# Reading a nanobody interface on phospholipase A2 inhibitor subunit gamma B-like, one substitution at a time

The target is phospholipase A2 inhibitor subunit gamma B-like from *Podarcis*, and the binder is a nanobody.

Target sequence: MPVPLGLLLFSVLLTPGDSLECETCLGLDSNCNGTMERCSTHEDTCSVAFVEATVAEVTSQEIRKGCLSTHACGLAPFYLNLGKMFIARGKAVCCEGNDCASVSPQVPPINNTANGKKCPACLSLMGPCSSELAECTGAEDYCLDGILKSAPGWSDFIIRGCTTKSYCAILEKKIGPANIFGSVVGKCEPADKAPPSL

Starting nanobody: QVQLQESGGGLVQPGGSLRLSCAASGSKVHNFPVGWYRQPPGKQREWVATIMFFGLTLYADSVKGRFAISRDNAKNTVYLQMNDLKPEDTAVYYCNARDPFSSSWGQGTQVTVSS

Here is the predicted structure of the unmutated complex.
Amino acid sequence: MPVPLGLLLFSVLLTPGDSLECETCLGLDSNCNGTMERCSTHEDTCSVAFVEATVAEVTSQEIRKGCLSTHACGLAPFYLNLGKMFIARGKAVCCEGNDCASVSPQVPPINNTANGKKCPACLSLMGPCSSELAECTGAEDYCLDGILKSAPGWSDFIIRGCTTKSYCAILEKKIGPANIFGSVVGKCEPADKAPPSL
Amino acid sequence: QVQLQESGGGLVQPGGSLRLSCAASGSKVHNFPVGWYRQPPGKQREWVATIMFFGLTLYADSVKGRFAISRDNAKNTVYLQMNDLKPEDTAVYYCNARDPFSSSWGQGTQVTVSS
């Protein structure tokens, strides 16, 4: 069905129920190409995200494209430290149409300087978590207590560690599947208020 | 909706190897954890291995060092390489891709390790 030209001219008037479509893909290097996919009702922009993760001393980088909420645009880079096994950093940048093809999000290097805060650390299916504490670094001022949802009927993965205010904002705004780490749900609290142990 | 298809099961002698495949269609596997599960005869389904974002892999203690999970994003497929198979590895193996818009399970593939 051809879309009337008047609908394009009425984009300022915002038609209820319309769904944005964004290119969606994951690449293991500098870019990716994907298909256009329909965004959820809470996702009103497209994005390009850079994420770098170190897993058991092996570092990898990913570029992700997809839908995002404008509430997540302009957030500072996030840092996530789940203890010895997993450290990550990333940023998403919002974009429209063809502009997404040329976007390259910039994330400062990890600041490894300990900031004096500690959080319980865990990355585990079915628990129990050890007594490990993650030593927070740089701007990691919050403790994450979260769940990465598993298959139906099975225990979820417990994830706990140090993170930044920007990551907590993503979680608290409940931006649906726009969470860069998949289906993480949870909460943060300031690391100064977290118990120093057990 | 995601559709999952397991393959690669069969009969193998103890100490042998098999490679299972979980081919997905209708959705992409790279944005969510994808895991293998198994149901031994007469027992409840149990977790085996999961591949998460950035290639992070987690394993049940009973398979660590013998099984390896991997993902090929271009083929939209997750693999389970099973080495040094033992009779207790006999089970129907299932995969699951956690897409928030899907709750699909695969059909399962039978692995039998004869003693």

All structures and binding outcomes described here were computed by a structure prediction model; none was measured in a laboratory. Nanobody residues are numbered sequentially along the chain shown.

## The end of CDR2 and the tip of CDR3

The first variant joined a CDR2 substitution to one in CDR3, L58P/F101Y, and it was predicted to stabilize the complex by a large margin. It became the baseline. In the starting design, L58 packed on the target's F157 and F101 lay against its P177. Afterwards P58 sat against L125, while the side chain of Y101 formed a hydrogen bond to the backbone of K174. Tyrosine's hydroxyl gives it a polar option that phenylalanine lacks, which may have helped, but the two changes were never separated.

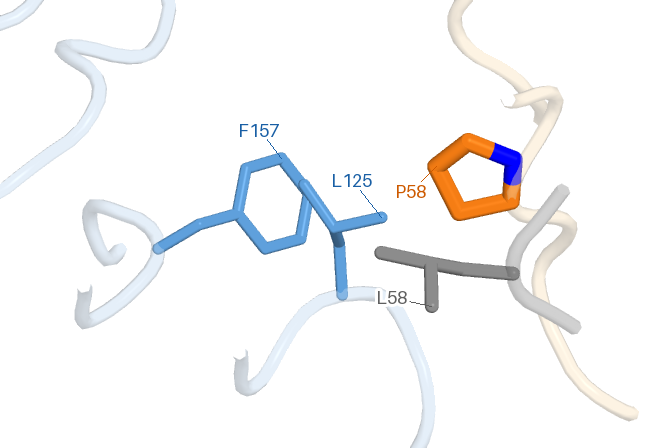
L58P in CDR2, with the old side chain in gray, the new one in orange and the target's L125 and F157 in blue. Here and below, any dashes link polar atoms that lie close in one sampled model; a bond that most other predictions lack is treated as absent in the text.

## CDR1 and CDR2 against the target's strands and loops

P33R came next, in CDR1, and predicted binding was far weaker, so the baseline stayed. P33 is a small, nonpolar residue that had been resting on the target's G182, with L148 and F157 close by. With arginine there, the model found no dependable way to dock the two proteins. A likely reason is that a long, charged side chain suits this mostly nonpolar spot poorly.

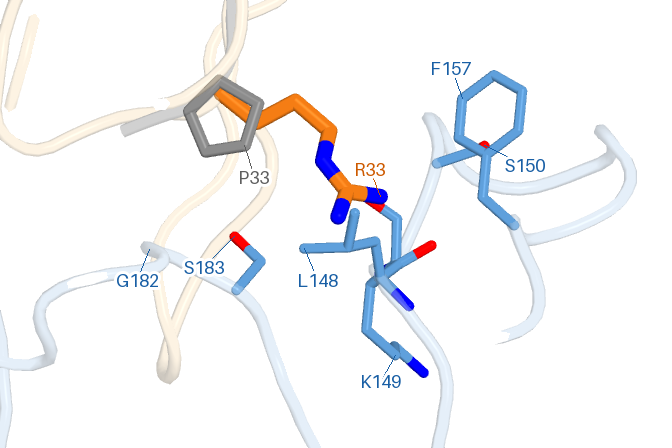
P33R laid onto the earlier design's pose, near the target's L148, K149, S150, F157, G182 and S183.

The next variant returned to position 58 with P58Y. It was predicted to destabilize the complex severely and was not kept. In the baseline, P58 made a compact contact with L125 of the target. Tyrosine is much larger, and the model no longer settled on a clear pose; the simplest inference is that the space beside L125 is too tight for it.

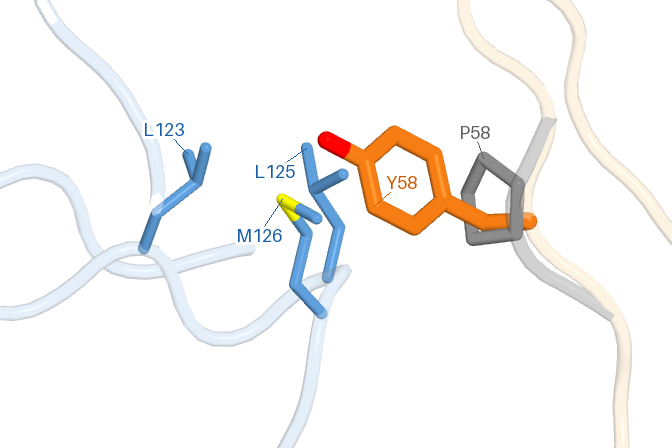
P58Y laid onto the earlier design's pose, near the target's L123, L125 and M126.

H30K/D99T paired a CDR1 substitution with one in CDR3. Predicted binding was far weaker, and the baseline was unchanged. H30 had packed on the target's C25 and L26, and its backbone had hydrogen-bonded to R64; the backbone of D99 had hydrogen-bonded to S183. No reliable pose remained to show what became of these contacts. Lysine would bring a positive charge close to R64, also positive, which may have contributed, though the share of each substitution is unknown.

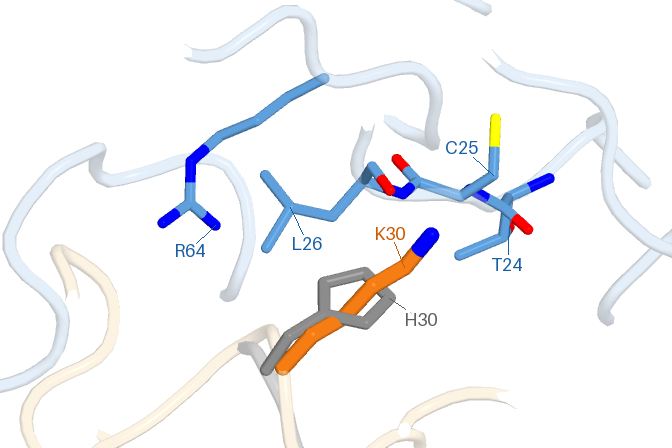
H30K laid onto the earlier design's pose, near the target's T24, C25, L26 and R64.

In the variant P58S, serine replaced proline at the end of CDR2, and predicted binding was stronger. This variant became the new baseline. S58 still packed on L125, as P58 had. Elsewhere, P33 moved its contact from G182 to L148, and F53 gained one with I159. Serine is small, like proline, so it plausibly fits the same space, but the contacts at position 58 itself do not explain the gain.

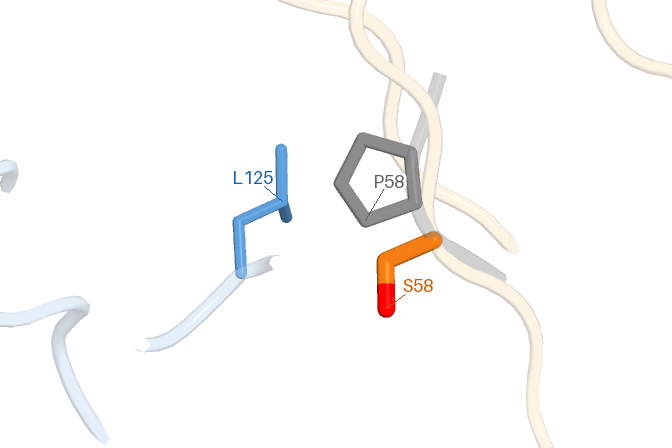
P58S in CDR2, beside the target's L125.

T50Y, also in CDR2, was predicted to destabilize the complex strongly, and the baseline stood. T50 is a modest side chain that had packed on F157 of the target. Tyrosine adds a whole aromatic ring at a place already close to the target, and the predicted docking lost its definition. Excess bulk is the likeliest cause.

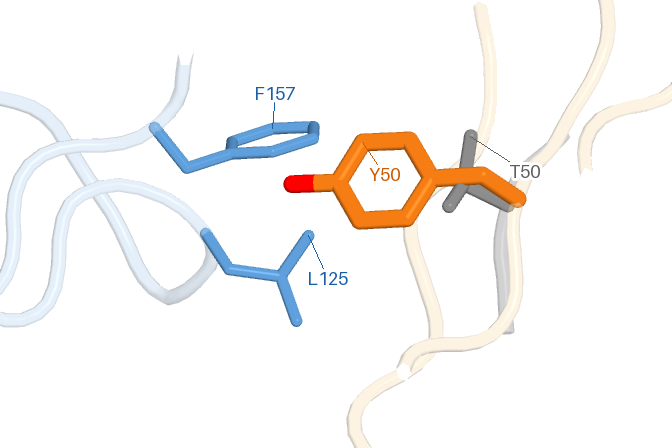
T50Y laid onto the earlier design's pose, near the target's L125 and F157.

## F54, N96 and their neighbors

The variant F54I/N96D changed one residue in CDR2 and one in CDR3. Predicted binding was far weaker, and the baseline was retained. F54 had packed on the target's V51, A53 and E62, while N96 had touched A151. Isoleucine is smaller than phenylalanine and has no ring, so it may cover the strand surface less well, but aspartate also brought a new negative charge. The result cannot be assigned to either one.

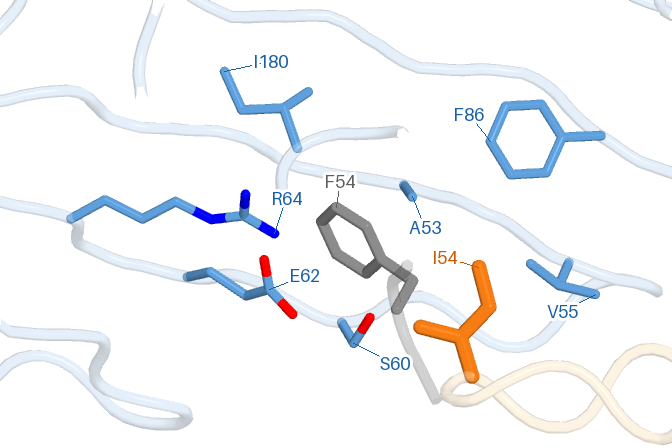
F54I in CDR2, near the target's A53, V55, S60, E62, R64, F86 and I180.

N31Y/N96E again altered position 96, this time alongside CDR1. The pair was predicted to destabilize the complex by a wide margin and was set aside. N31 had only grazed the target's G182 and S183, and N96 had packed on A151. Glutamate, like aspartate before it, puts a negative charge where a neutral side chain had met alanine. That may be unfavorable, but in both variants a second substitution clouds the picture.

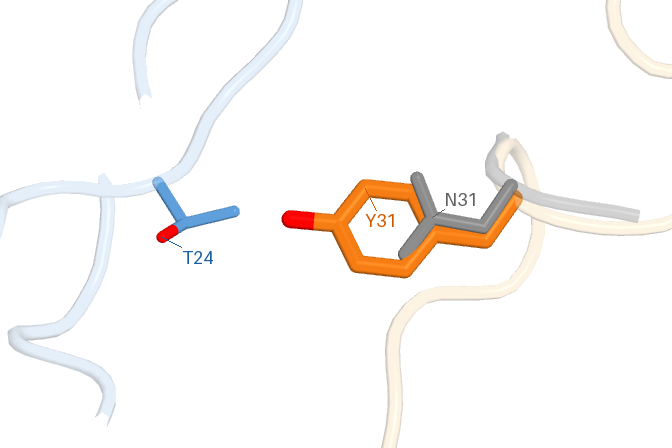
N31Y laid onto the earlier design's pose, near the target's T24.

P33I tested a nonpolar replacement at position 33, and predicted binding was weaker, though not drastically so. The baseline stayed in place. P33 had packed on L148; I33 made only marginal contact with L148, K149, S150 and F157, and the whole pose shifted. F53 lost its contacts with F86 and I159, while N96 and R98 gained contact with W154. Isoleucine is bulkier than proline, which could account for the displacement.

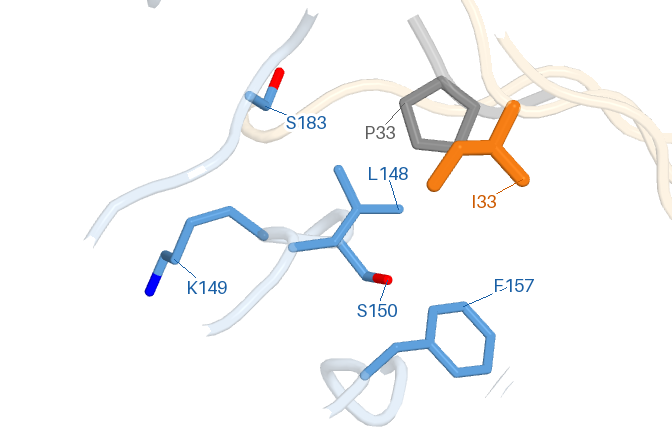
P33I in CDR1, near the target's L148, K149, S150, F157 and S183.

R98K swapped one positively charged CDR3 residue for another. It was predicted to destabilize the complex strongly, so R98 remained in the baseline. R98 had packed on the target's K149 and S150, and its side chain had hydrogen-bonded to the backbone of S150, despite the like charge of K149 nearby. Lysine keeps that unfavorable charge but offers fewer hydrogen-bonding groups and less flat surface than arginine, a plausible reason for the loss of a clear pose.

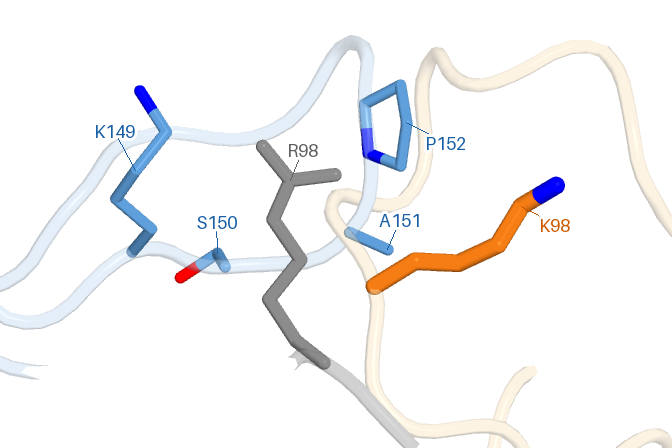
R98K laid onto the earlier design's pose, near the target's K149, S150, A151 and P152.

## The L26 contact and the middle of CDR2

The variant H30Y changed the CDR1 residue that packed on C25 and L26 of the target. Predicted binding was stronger, and the variant became the baseline. Y30 kept its packing on L26, and F53 gained a contact with L148. Tyrosine has a larger aromatic ring than histidine and is less polar, which may suit a leucine neighbor better, although the count of direct neighbors did not grow.

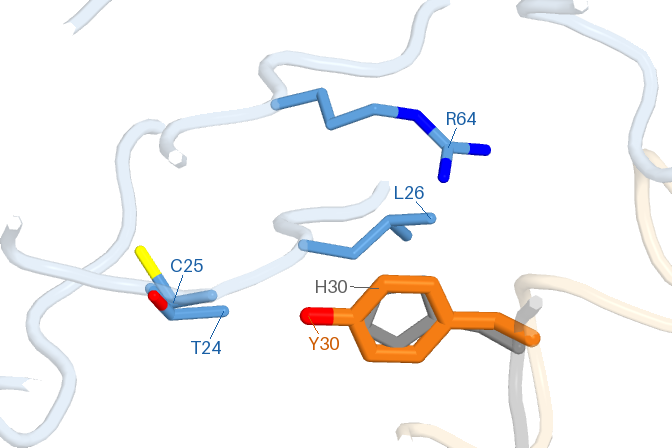
H30Y in CDR1, near the target's T24, C25, L26 and R64.

Y30F/F54V combined CDR1 and CDR2 substitutions, and it was predicted to weaken binding. The baseline was kept. F30 actually touched more of the target than Y30 had, packing on T24, C25 and L26, with a backbone hydrogen bond to R64. V54 held on to A53 and E62 but lost the packing of F54 on V51 and Q61. T50, M52 and F53 also lost contacts. Valine's smaller size may explain part of this, but the pair was not tested apart.

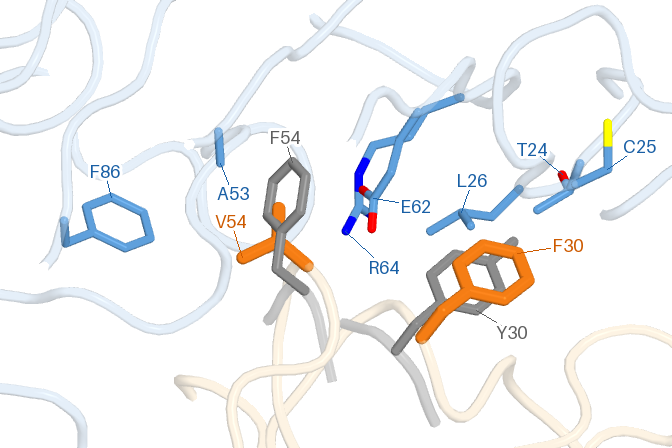
Y30F and F54V, near the target's T24, C25, L26, A53, E62, R64 and F86.

P33I was then tried again, now with Y30 and S58 in the baseline, and this time predicted binding was far weaker. P33 was retained. Its contact with L148 gave way to one between I33 and F157, and the pose shifted once more. Y37 lost both its packing on A151 and its side chain's hydrogen bond to that residue's backbone, and K28 lost its contact with T24. The added bulk remains the likeliest explanation.

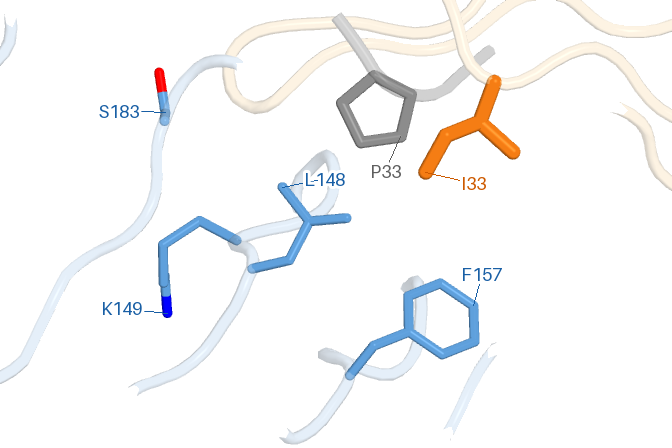
P33I in the later baseline, near the target's L148, K149, F157 and S183.

M52I exchanged one nonpolar CDR2 side chain for another, and it was predicted to stabilize the complex further. It became the baseline. M52 had packed on L125, L148 and F157; I52 kept the first two and gave up the third. Meanwhile F54 gained packing on F86 and a backbone hydrogen bond to E62. Isoleucine is less flexible than methionine, so it may lose less freedom on binding, which would fit a gain despite the lost contact.

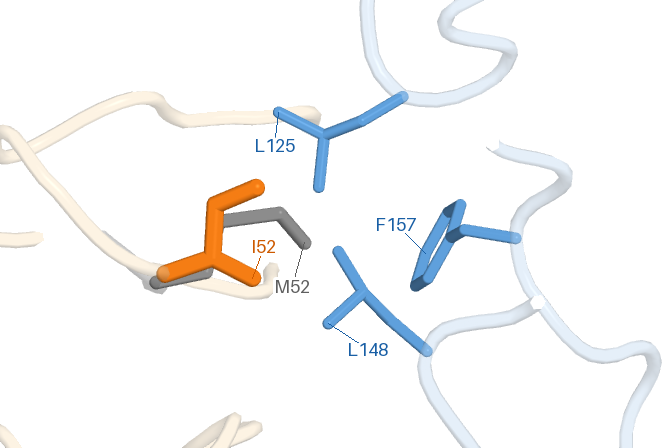
M52I in CDR2, near the target's L125, L148 and F157.

## CDR3 beside K149, and F53

R98W/Y101E replaced two CDR3 residues, and predicted binding was essentially unchanged. The baseline was not replaced. W98 packed on K149 and P152, giving up R98's hydrogen bond to the backbone of S150 but also its like charge beside K149. Y101 had only skimmed K174, and E101 had no lasting contact. Tryptophan's broad surface may have offset the lost hydrogen bond, though a joint test cannot show that.

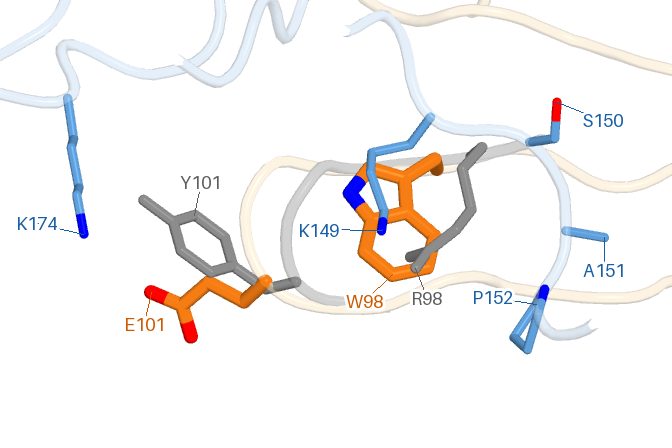
R98W and Y101E in CDR3, near the target's K149, S150, A151, P152 and K174.

F53G removed a large aromatic side chain from CDR2, and predicted binding was weaker, so F53 stayed. F53 had packed on F86, L148, I159 and F181, while G53 merely brushed I180 and F181. W47, I52 and L56 picked up some new contacts, but N31 lost its hydrogen bond to R64 and F54 its packing on F86. Glycine has no side chain to fill the space, and the neighbors evidently did not make up for it.

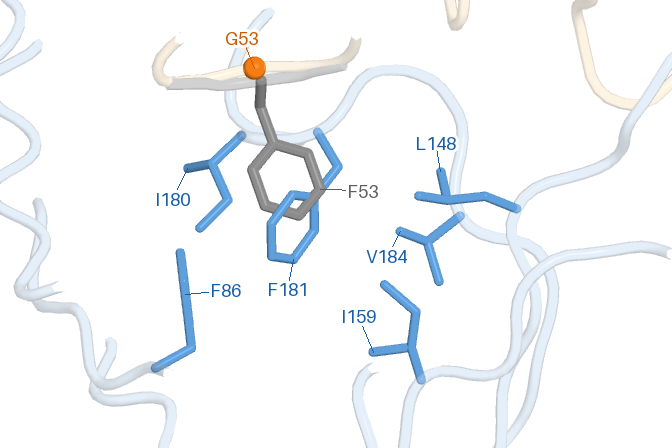
F53G in CDR2, near the target's F86, L148, I159, I180, F181 and V184.

The best design overall was therefore the one completed by M52I. It differs from the start by H30Y, M52I, L58S and F101Y, and its predicted binding is far stronger.

Final nanobody: QVQLQESGGGLVQPGGSLRLSCAASGSKVYNFPVGWYRQPPGKQREWVATIIFFGLTSYADSVKGRFAISRDNAKNTVYLQMNDLKPEDTAVYYCNARDPYSSSWGQGTQVTVSS

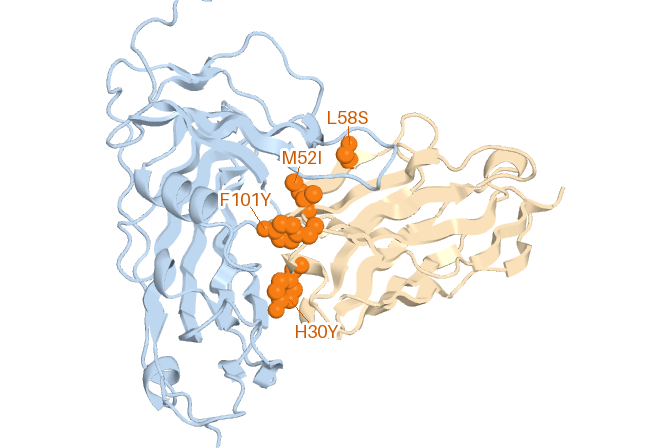
The whole final complex, with the target in pale blue, the nanobody in pale orange and the side chains that differ from the start as orange spheres.

## What this target wants from a binder

The predictions favor a nonpolar CDR2 center. F53 reaches F86, L148, I159 and F181, and removing its side chain weakened predicted binding. F54 covers V51, A53 and F86; smaller replacements appeared only in losing pairs, so keeping phenylalanine is sensible but not proven necessary. At position 52, isoleucine did better than methionine against L125 and L148.

Around that center, size matters. Position 58 favors a small residue, with serine ahead of proline and tyrosine strongly disfavored; in the final model, S58 also hydrogen-bonds to the backbone of L125. Position 50 should stay modest, as T50 is. Position 33 favors proline, since both arginine and isoleucine did worse.

At position 30, an aromatic side chain suits C25 and L26. Tyrosine was better than histidine, phenylalanine remains unresolved, and lysine failed alongside another change. Nearby, K28 forms a predicted salt bridge with the target's E37, a contact worth preserving though it was never tested.

In CDR3, R98 should not become lysine; tryptophan may be tolerable, having broken even in a pair. An acidic residue at position 96 is best avoided, with the caution that both attempts carried a second substitution. Y101 arrived with a large predicted gain, but its own share is unknown. Finally, Y37, R45, W47 and W105 in the framework pack on the target around W154, A151 and F157, and with no variants to judge them by, the cautious choice is to leave them alone.